Supplementary Note: Side-chain changes in a minibinder against a MaoC family dehydratase

The binder covers a largely greasy face of its target, where helices rich in phenylalanine, leucine and methionine lie beside an exposed strand whose backbone is free to pair with another. The target is a MaoC family dehydratase from an alphaproteobacterium, possibly one domain of it. The binder is a minibinder of 84 residues. Every structure and every verdict on binding in this note is computed; none is measured.

Target sequence: MPAVDRAYVGHRFRPVAAVVEPRRLHAFFKAIGETNPAVIDPDESGLVAIPPTYLFCLEMLDADNPFGFVEEIGIGIGDILHADQSFTYHRPVHVGDRLTFQARVSDIFDKKNGQLTFVIQHVAVTDQNGRLAAEIRRTFVIKQEAPLQ

Starting binder sequence: MKLFINFRGNSYEIQVKRDGNRIHIKPIYRSRDDDDDDDDDDISPEDLFELWLLFAVLADRMLASSDGDPDPGSPDRILDAVFK

In the starting model, a binder strand runs along the target's strand, with backbone hydrogen bonds from Asn21, Ile23 and Ile25 to the target's Tyr89, Phe87 and Gln85. The binder's first helix sets Leu48, Phe49, Trp52 and Leu53 against target residues that include Phe56, Met60, Phe67 and Ile77, and its Asp60 hydrogen-bonds to the target's Thr53. Each mutant below is compared with the parent, meaning the best design so far, and replaces it only when binding is predicted to improve.

1. Mutant 1 combines Arg22 to Val, on the binder's strand, with Phe49 to Tyr, on its first helix. Its predicted grip on the target is no tighter or looser than before, so the parent stays. Arg22 hydrogen-bonds to the target's Thr88, whereas Val22 only touches it. Tyr49 keeps Phe49's contacts with the target's Met60, Pro66 and Phe67 and adds a hydrogen bond to the backbone of Met60. The polar contact lost and the one gained may offset each other.

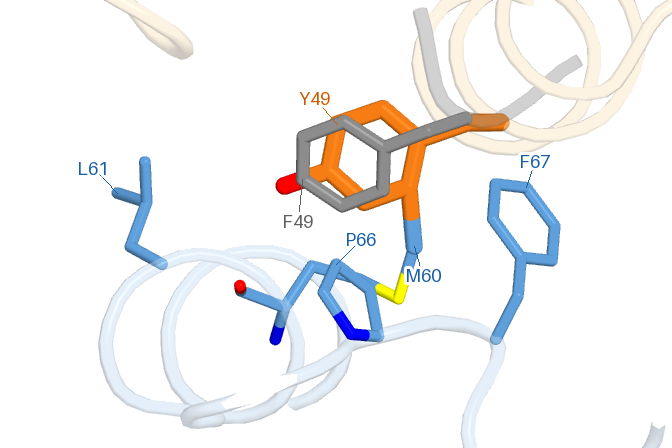
Close-up of Phe49 to Tyr, old side chain gray and new one orange, with the target's Met60, Leu61, Pro66 and Phe67 in blue. These views use one predicted model apiece and draw its polar contacts as dashes; a bond that most other predictions lack is treated as absent in the text.

2. Mutant 2 is built from the parent by a single change, Ile23 to Val, in the middle of the binder's strand. Toward the target, it is predicted to be the stronger binder, and it becomes the parent. Both side chains rest on the target's Pro52, and the backbone pairing with Phe87 is intact. The contacts do not explain the gain.

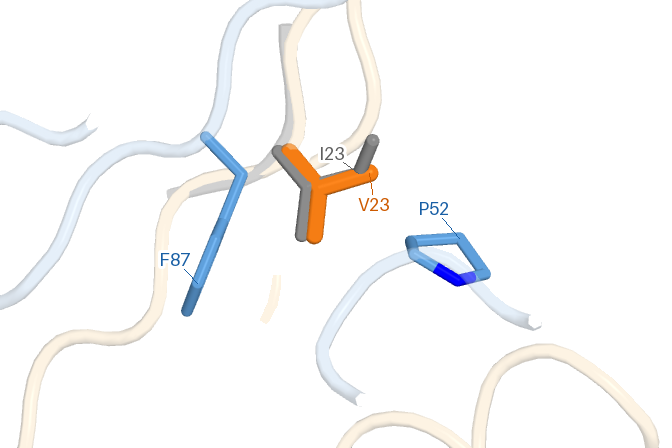
Close-up of Ile23 to Val beside the target's Pro52 and Phe87.

3. Mutant 3 carries Asn21 to Thr, Ile25 to Ala and Arg61 to Lys. As a result of these changes, predicted affinity toward the target is lost, and the parent stays. Thr21 keeps the backbone pairing with the target's Tyr89 but not the side-chain hydrogen bond. Ala25 stays paired with Gln85 yet no longer reaches Thr53 and Phe87, and Lys61 gives up a hydrogen bond to the backbone of Ala31 while still touching Ile32. The lost greasy contact at position 25 is a likely contributor, though the three changes are not separated.

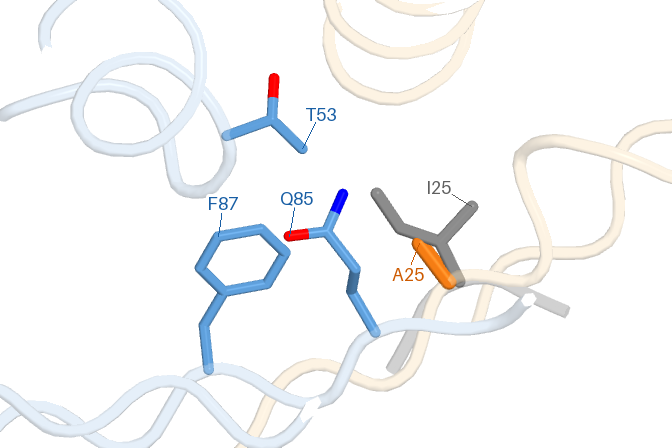
Close-up of Ile25 to Ala beside the target's Thr53, Gln85 and Phe87.

4. Mutant 4 pairs Leu48 to Tyr with Arg61 to Lys, both on the first helix. Under these changes, the affinity of the binder is predicted to move upward, and the mutant becomes the parent. Leu48 touches the target's Ile77; Tyr48 holds that contact, adds Ile80 and hydrogen-bonds to the backbone of Ile80. Lys61 again loses the bond to Ala31. The larger, partly polar tyrosine probably helps, although the pair is untested apart.

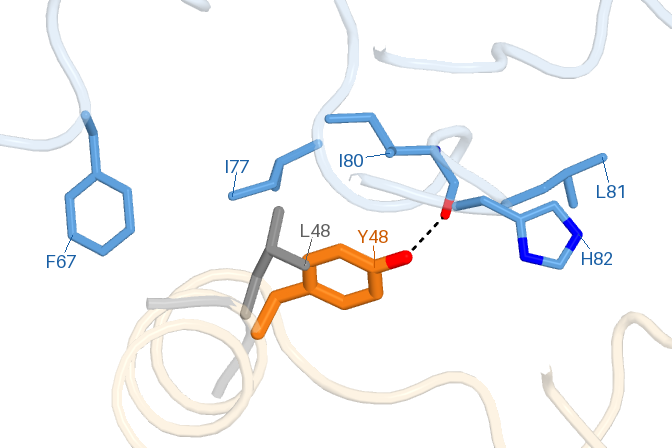
Close-up of Leu48 to Tyr near the target's Phe67, Ile77, Ile80, Leu81 and His82.

5. Mutant 5 brings together His24 to Thr, Pro45 to Val and Trp52 to Glu. Its binding to the target is predicted to be enhanced, and it becomes the parent. Thr24 keeps the contact with the target's Ser86 but not His24's hydrogen bond to Asp84, and Val45 still meets Ile77. Trp52 spans Phe56, Phe69, Ile80, Ala83 and Phe140, while Glu52 reaches only Phe56 and Phe67. On contacts alone this looks like a loss, so the gain remains unexplained.

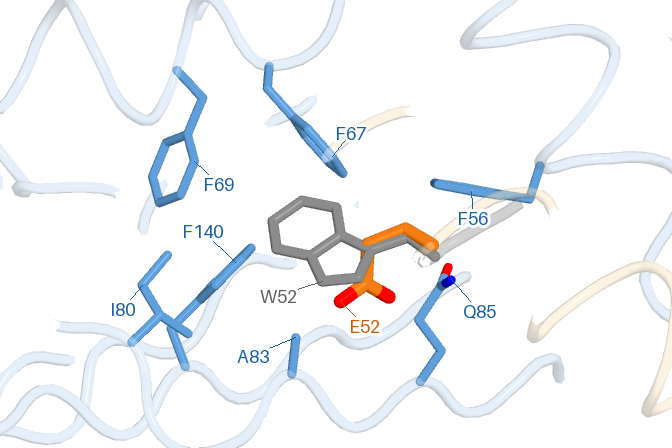
Close-up of Trp52 to Glu among target residues including Phe56, Phe67, Phe69, Ala83 and Phe140.

6. Mutant 6 has Val45 to Lys on the first helix, Ala81 to Ile on the second, and Lys84 to Ala at the chain's end. Its grip on the target is predicted to be about as tight as before, and the parent stays. Lys45 forms a salt bridge with the target's Glu71 and adds Phe67 to the contact with Ile77. Ile81 settles against Ala27, Lys30 and Ala31, where Ala81 makes little contact. Residue 84 has no steady partner in either form. The added contacts bring no predicted gain here.

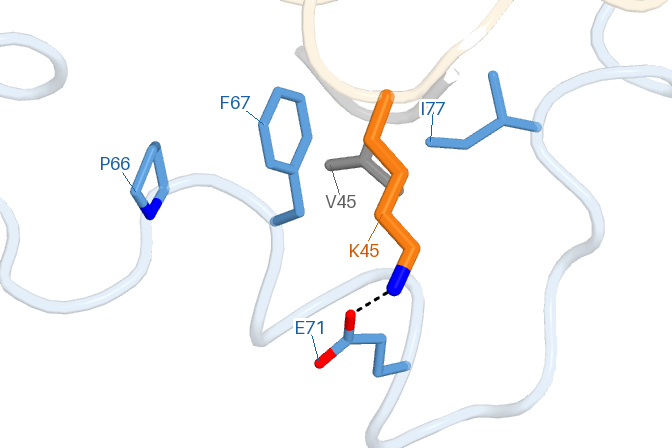
Close-up of Val45 to Lys with the target's Pro66, Phe67, Glu71 and Ile77.

7. Mutant 7 is built from the parent with Ala56 to Gly and Ala64 to Met, both on the first helix. Toward the target, it is predicted to be the weaker binder, and the parent stays. Gly56 keeps the backbone hydrogen bond to the target's Thr53 but loses touch with Phe56. Met64 gains contacts with Ile32, Glu34 and Pro51. Glycine loosens helices, which may cost more than the methionine returns.

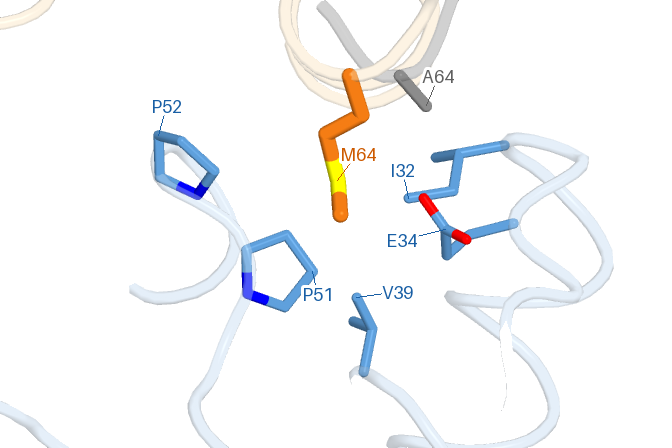
Close-up of Ala64 to Met near the target's Ile32, Glu34, Val39, Pro51 and Pro52.

8. Mutant 8 joins Pro27 to Ile, Arg32 to Asn, Tyr48 to Leu and Ala64 to Leu. As a result, affinity toward the target is predicted to fall, and the parent stays. Ile27 trades side-chain contact with the target's Ala83 for a backbone hydrogen bond to it. Leu48 keeps Phe67 but drops Ile77 and Ile80, while Leu64 gains Ile32, Gly33 and Glu34. Position 32 has no steady target contact. The smaller side chain at 48 may contribute to the loss.

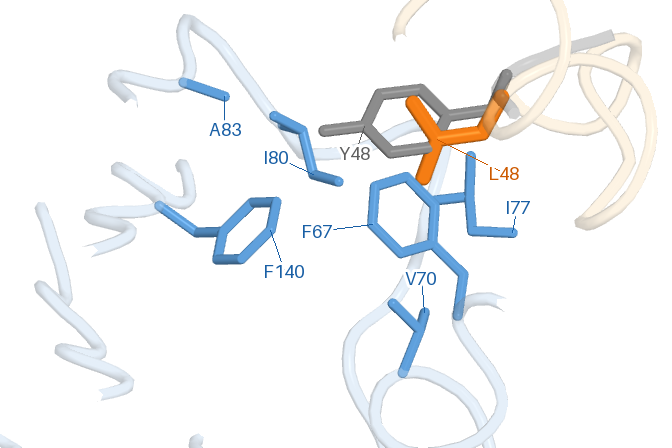
Close-up of Tyr48 to Leu near target residues including Phe67, Val70, Ile77 and Ile80.

9. Mutant 9 makes one change, Ile43 to Leu, in the loop before the first helix. Under it, the affinity of the binder is not predicted to move, and the parent stays. Ile43 only grazes the target's Ile77, and Leu43 has no steady contact, so there is little here to lose.

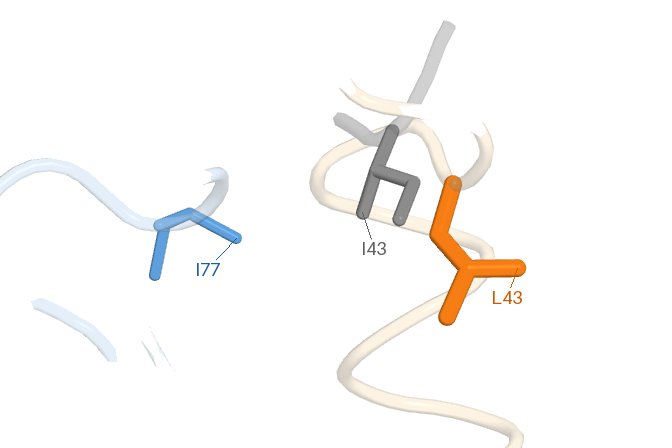
Close-up of Ile43 to Leu beside the target's Ile77.

10. Mutant 10 unites Val45 to Lys and Phe49 to Leu on the first helix with Ala81 to Ile and Val82 to Ile on the second. Its binding to the target is predicted to be enhanced, and it becomes the parent. Lys45 again bridges to the target's Glu71 and touches Phe67. Leu49 keeps all of Phe49's contacts, with Met60, Pro66 and Phe67. Ile81 covers Ala27, Lys30 and Ala31, and Ile82 lies firmly against Phe28 and Ala31. Better greasy cover from the second helix may help, but no single change can be credited.

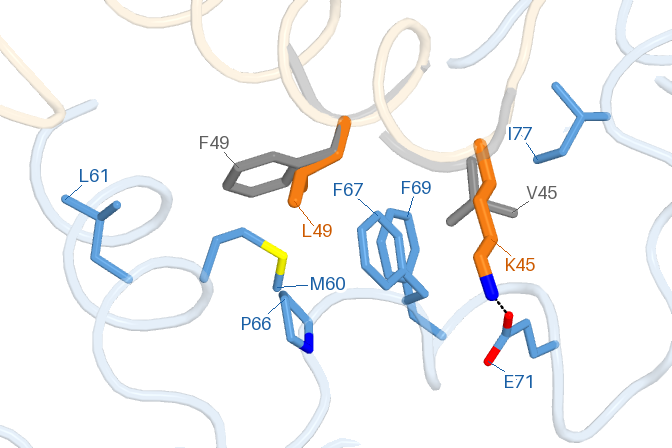
Close-up of Phe49 to Leu and Val45 to Lys with target residues including Met60, Pro66, Phe67, Glu71 and Ile77.

11. Mutant 11 contains Pro27 to Leu, Lys45 to Glu and Ala64 to Leu. Its grip on the target is predicted to be looser than before, and the parent stays. Leu27 swaps side-chain contact with the target's Ala83 for a backbone hydrogen bond, and Leu64 gains Ile32. Glu45 still touches Phe67, but its negative charge now sits close to that of Glu71. This repulsion is a plausible cause, with the other two changes uncleared.

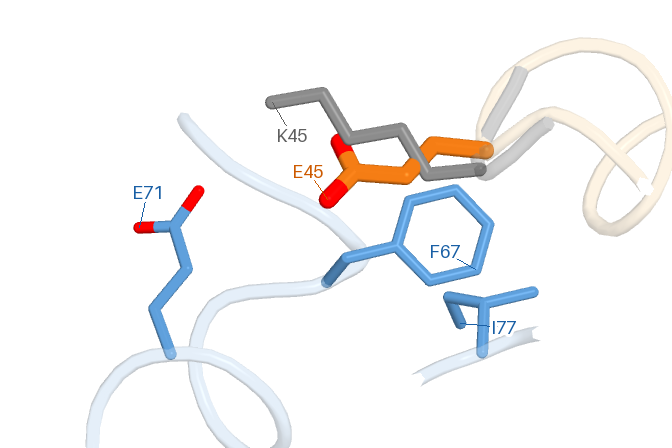
Close-up of Lys45 to Glu with the target's Phe67, Glu71 and Ile77.

12. Mutant 12 is built from the parent with Lys45 to Val, Tyr48 to Leu, Asp60 to Val and Lys61 to Ile. Toward the target, it is predicted to be much the weaker binder, and the parent stays. In the parent, Lys45 bridges to the target's Glu71, Tyr48 touches Phe69, Ile77 and Ile80, Asp60 hydrogen-bonds to Thr53, and Lys61 meets Ile32. The mutant's placement on the target is too uncertain for new contacts to be read. Valine and isoleucine cannot replace the charged contacts, which may matter, but the shares are unknown.

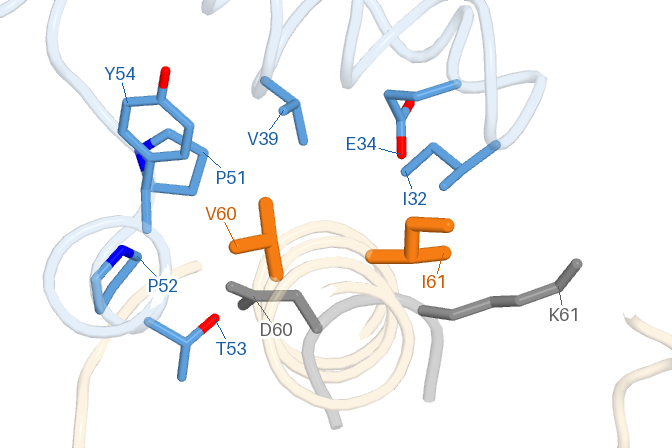
Close-up of Asp60 to Val and Lys61 to Ile near target residues including Ile32, Pro51, Pro52 and Thr53.

13. Mutant 13 merges Pro27 to Ile, Lys45 to Pro, Ala56 to Pro and Lys61 to Arg. As a result, predicted affinity toward the target is lost, and the parent stays. Ile27 keeps the target's Ala83 and adds a backbone hydrogen bond to it. Pro45 exchanges the Glu71 salt bridge and Phe67 for Ile77. Pro56 adds contacts with Thr53 and Phe56, and Arg61 regains the bond to the backbone of Ala31. Losing the salt bridge may count against the mutant, but the changes are not separated.

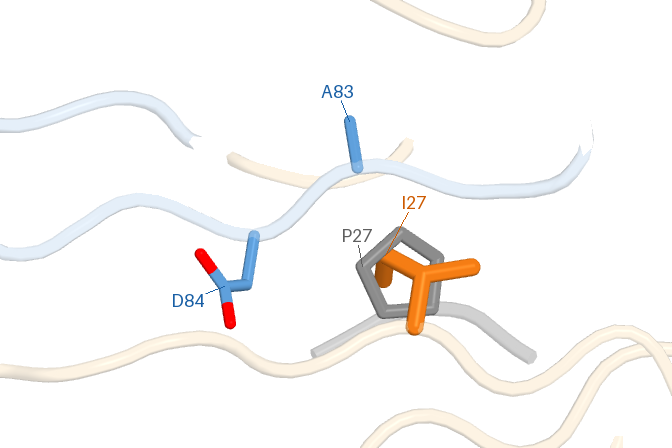
Close-up of Pro27 to Ile beside the target's Ala83 and Asp84.

14. Mutant 14 makes the single change Ala56 to Met. Under it, the affinity of the binder is predicted to hold steady, and the parent stays. Met56 keeps the backbone hydrogen bond to the target's Thr53 and reaches Thr53, Phe56, Gln85 and Phe87. Meanwhile Pro27 loses Ala83 and Leu53 loses Met60, which may cancel the benefit.

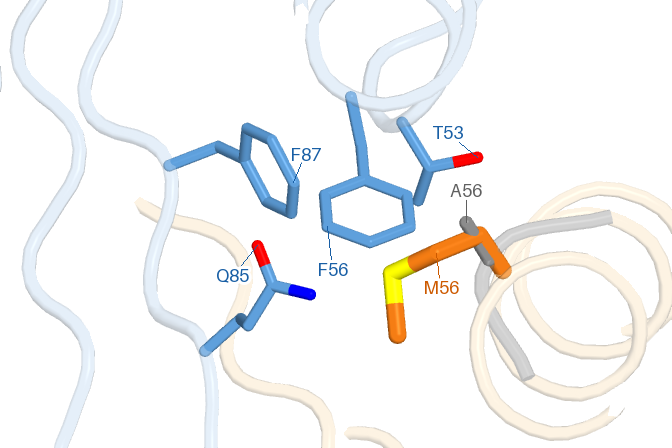
Close-up of Ala56 to Met with the target's Thr53, Phe56, Gln85 and Phe87.

15. Mutant 15 includes Ile25 to Val, Lys45 to Arg, Leu63 to Val and Ile82 to Phe. Its binding to the target is predicted to be greatly diminished, and the parent stays. Val25 keeps its backbone pairing with the target's Gln85 but no longer touches Thr53 or Phe87. Arg45 preserves the Glu71 salt bridge, position 63 grazes Pro52 either way, and Phe82 exchanges Ala31 for Leu61. The shorter side chain at 25 may contribute, but the contacts do not account for so large a drop.

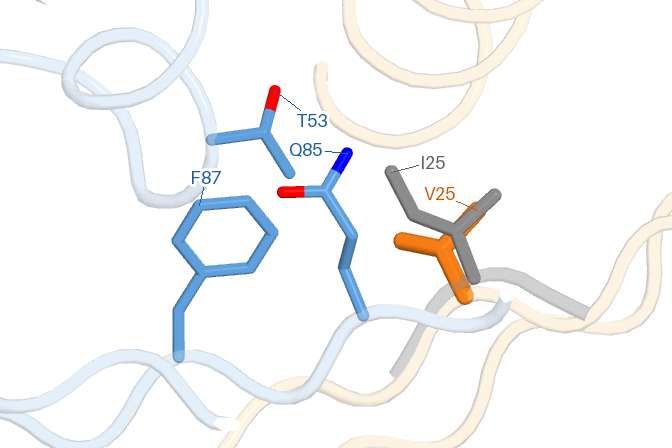
Close-up of Ile25 to Val beside the target's Thr53, Gln85 and Phe87.

16. Mutant 16 features Leu49 to Trp, Asp60 to Ser and Ile78 to Tyr. Its grip on the target is predicted to be looser than before, and the parent stays. Trp49 keeps Leu49's contacts and adds the target's Phe56. Ser60 retains the hydrogen bonds to Thr53 but loses contact with Pro51. Tyr78 gains Phe29, Ile32 and Pro51 and a hydrogen bond to Glu34. With so much gained, the contacts leave the loss unexplained.

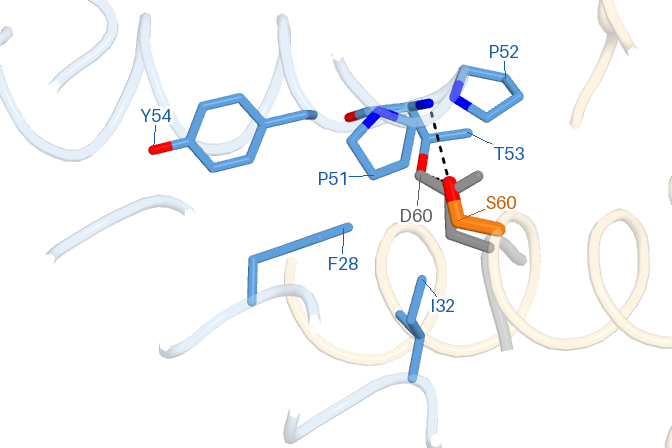
Close-up of Asp60 to Ser near target residues including Phe28, Ile32, Pro51 and Thr53.

17. Mutant 17 is built from the parent with Thr24 to Asp, Lys26 to Ser and Asp60 to Asn. Toward the target, it is predicted to be far the weaker binder, and the parent stays. Asp24 keeps the hydrogen bond to the target's Ser86. Ser26 hardly meets Asp84, which Lys26 covers, and Asn60 loses Pro51 and the hydrogen bond to the backbone of Thr53. Removing a positive charge beside Asp84 while adding a negative one nearby is a likely, though unisolated, cause.

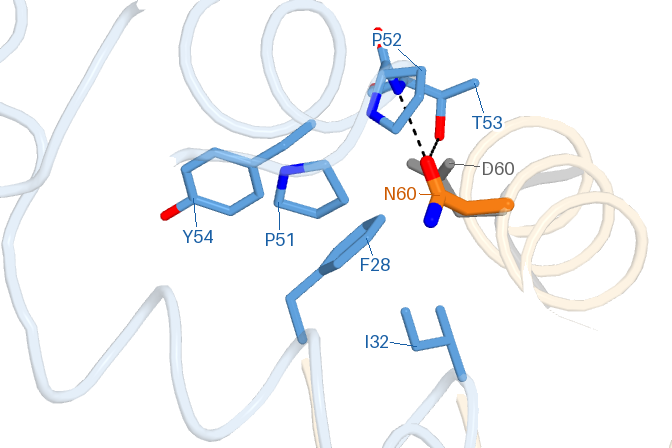
Close-up of Asp60 to Asn near target residues including Phe28, Ile32, Pro51 and Thr53.

18. Mutant 18 makes the single change Glu52 to Gln. As a result, affinity toward the target is predicted to be neither gained nor lost, and the parent stays. Both side chains touch the target's Phe56, and they are nearly the same size, so the negative charge itself appears to matter little here.

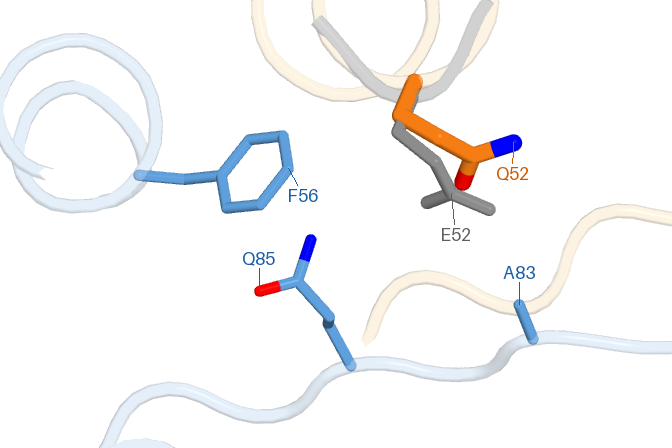
Close-up of Glu52 to Gln near the target's Phe56, Ala83 and Gln85.

The best design overall is therefore mutant 10, predicted to bind far better than the starting design, with a confidently modelled interface.

Final binder sequence: MKLFINFRGNSYEIQVKRDGNRVTIKPIYRSRDDDDDDDDDDISKEDYLELELLFAVLADKMLASSDGDPDPGSPDRILDIIFK

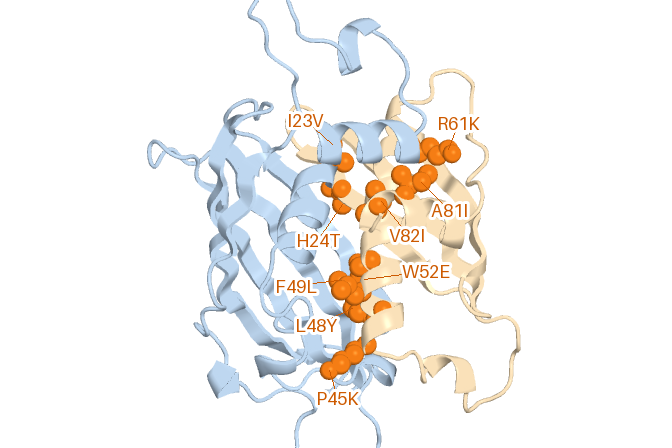
The whole final complex, target pale blue and binder pale orange, with side chains that differ from the start as orange spheres.

Taken together, the predictions favor a binder that pairs its strand with the target's exposed strand and lays two helices over the greasy surface beside it. On the strand, valine at 23 is the one gain isolated to a single change. Isoleucine at 25 reaches the target's Thr53 and Phe87; alanine and valine do not, and both appear only in weaker mutants. Lysine at 26 suits the target's Asp84, and proline at 27 is the safer choice, since leucine and isoleucine there occur only in losing combinations.

On the first helix, position 45 favors lysine facing the target's Glu71. Glutamate is a poor match in charge, yet arginine's presence in a much weaker mutant shows that a salt bridge alone is not enough. Tyrosine at 48 looks better than leucine, and leucine at 49 keeps the contacts of phenylalanine. Position 52 tolerates either glutamate or glutamine. Alanine at 56 is sufficient, as methionine adds contacts without predicted benefit. Aspartate at 60 is best kept for the target's Thr53: valine, serine and asparagine all accompany losses, though never alone. Larger residues at 64 likewise appear only in weaker mutants. On the second helix, isoleucine at 81 and 82 covers the target's Ala27, Phe28 and Ala31.

The predictions advise against trimming greasy side chains that fill the surface, placing negative charge near the target's Glu71 or Asp84, and trusting extra contacts as proof of tighter binding. Most of these lessons come from combined changes and deserve testing one at a time.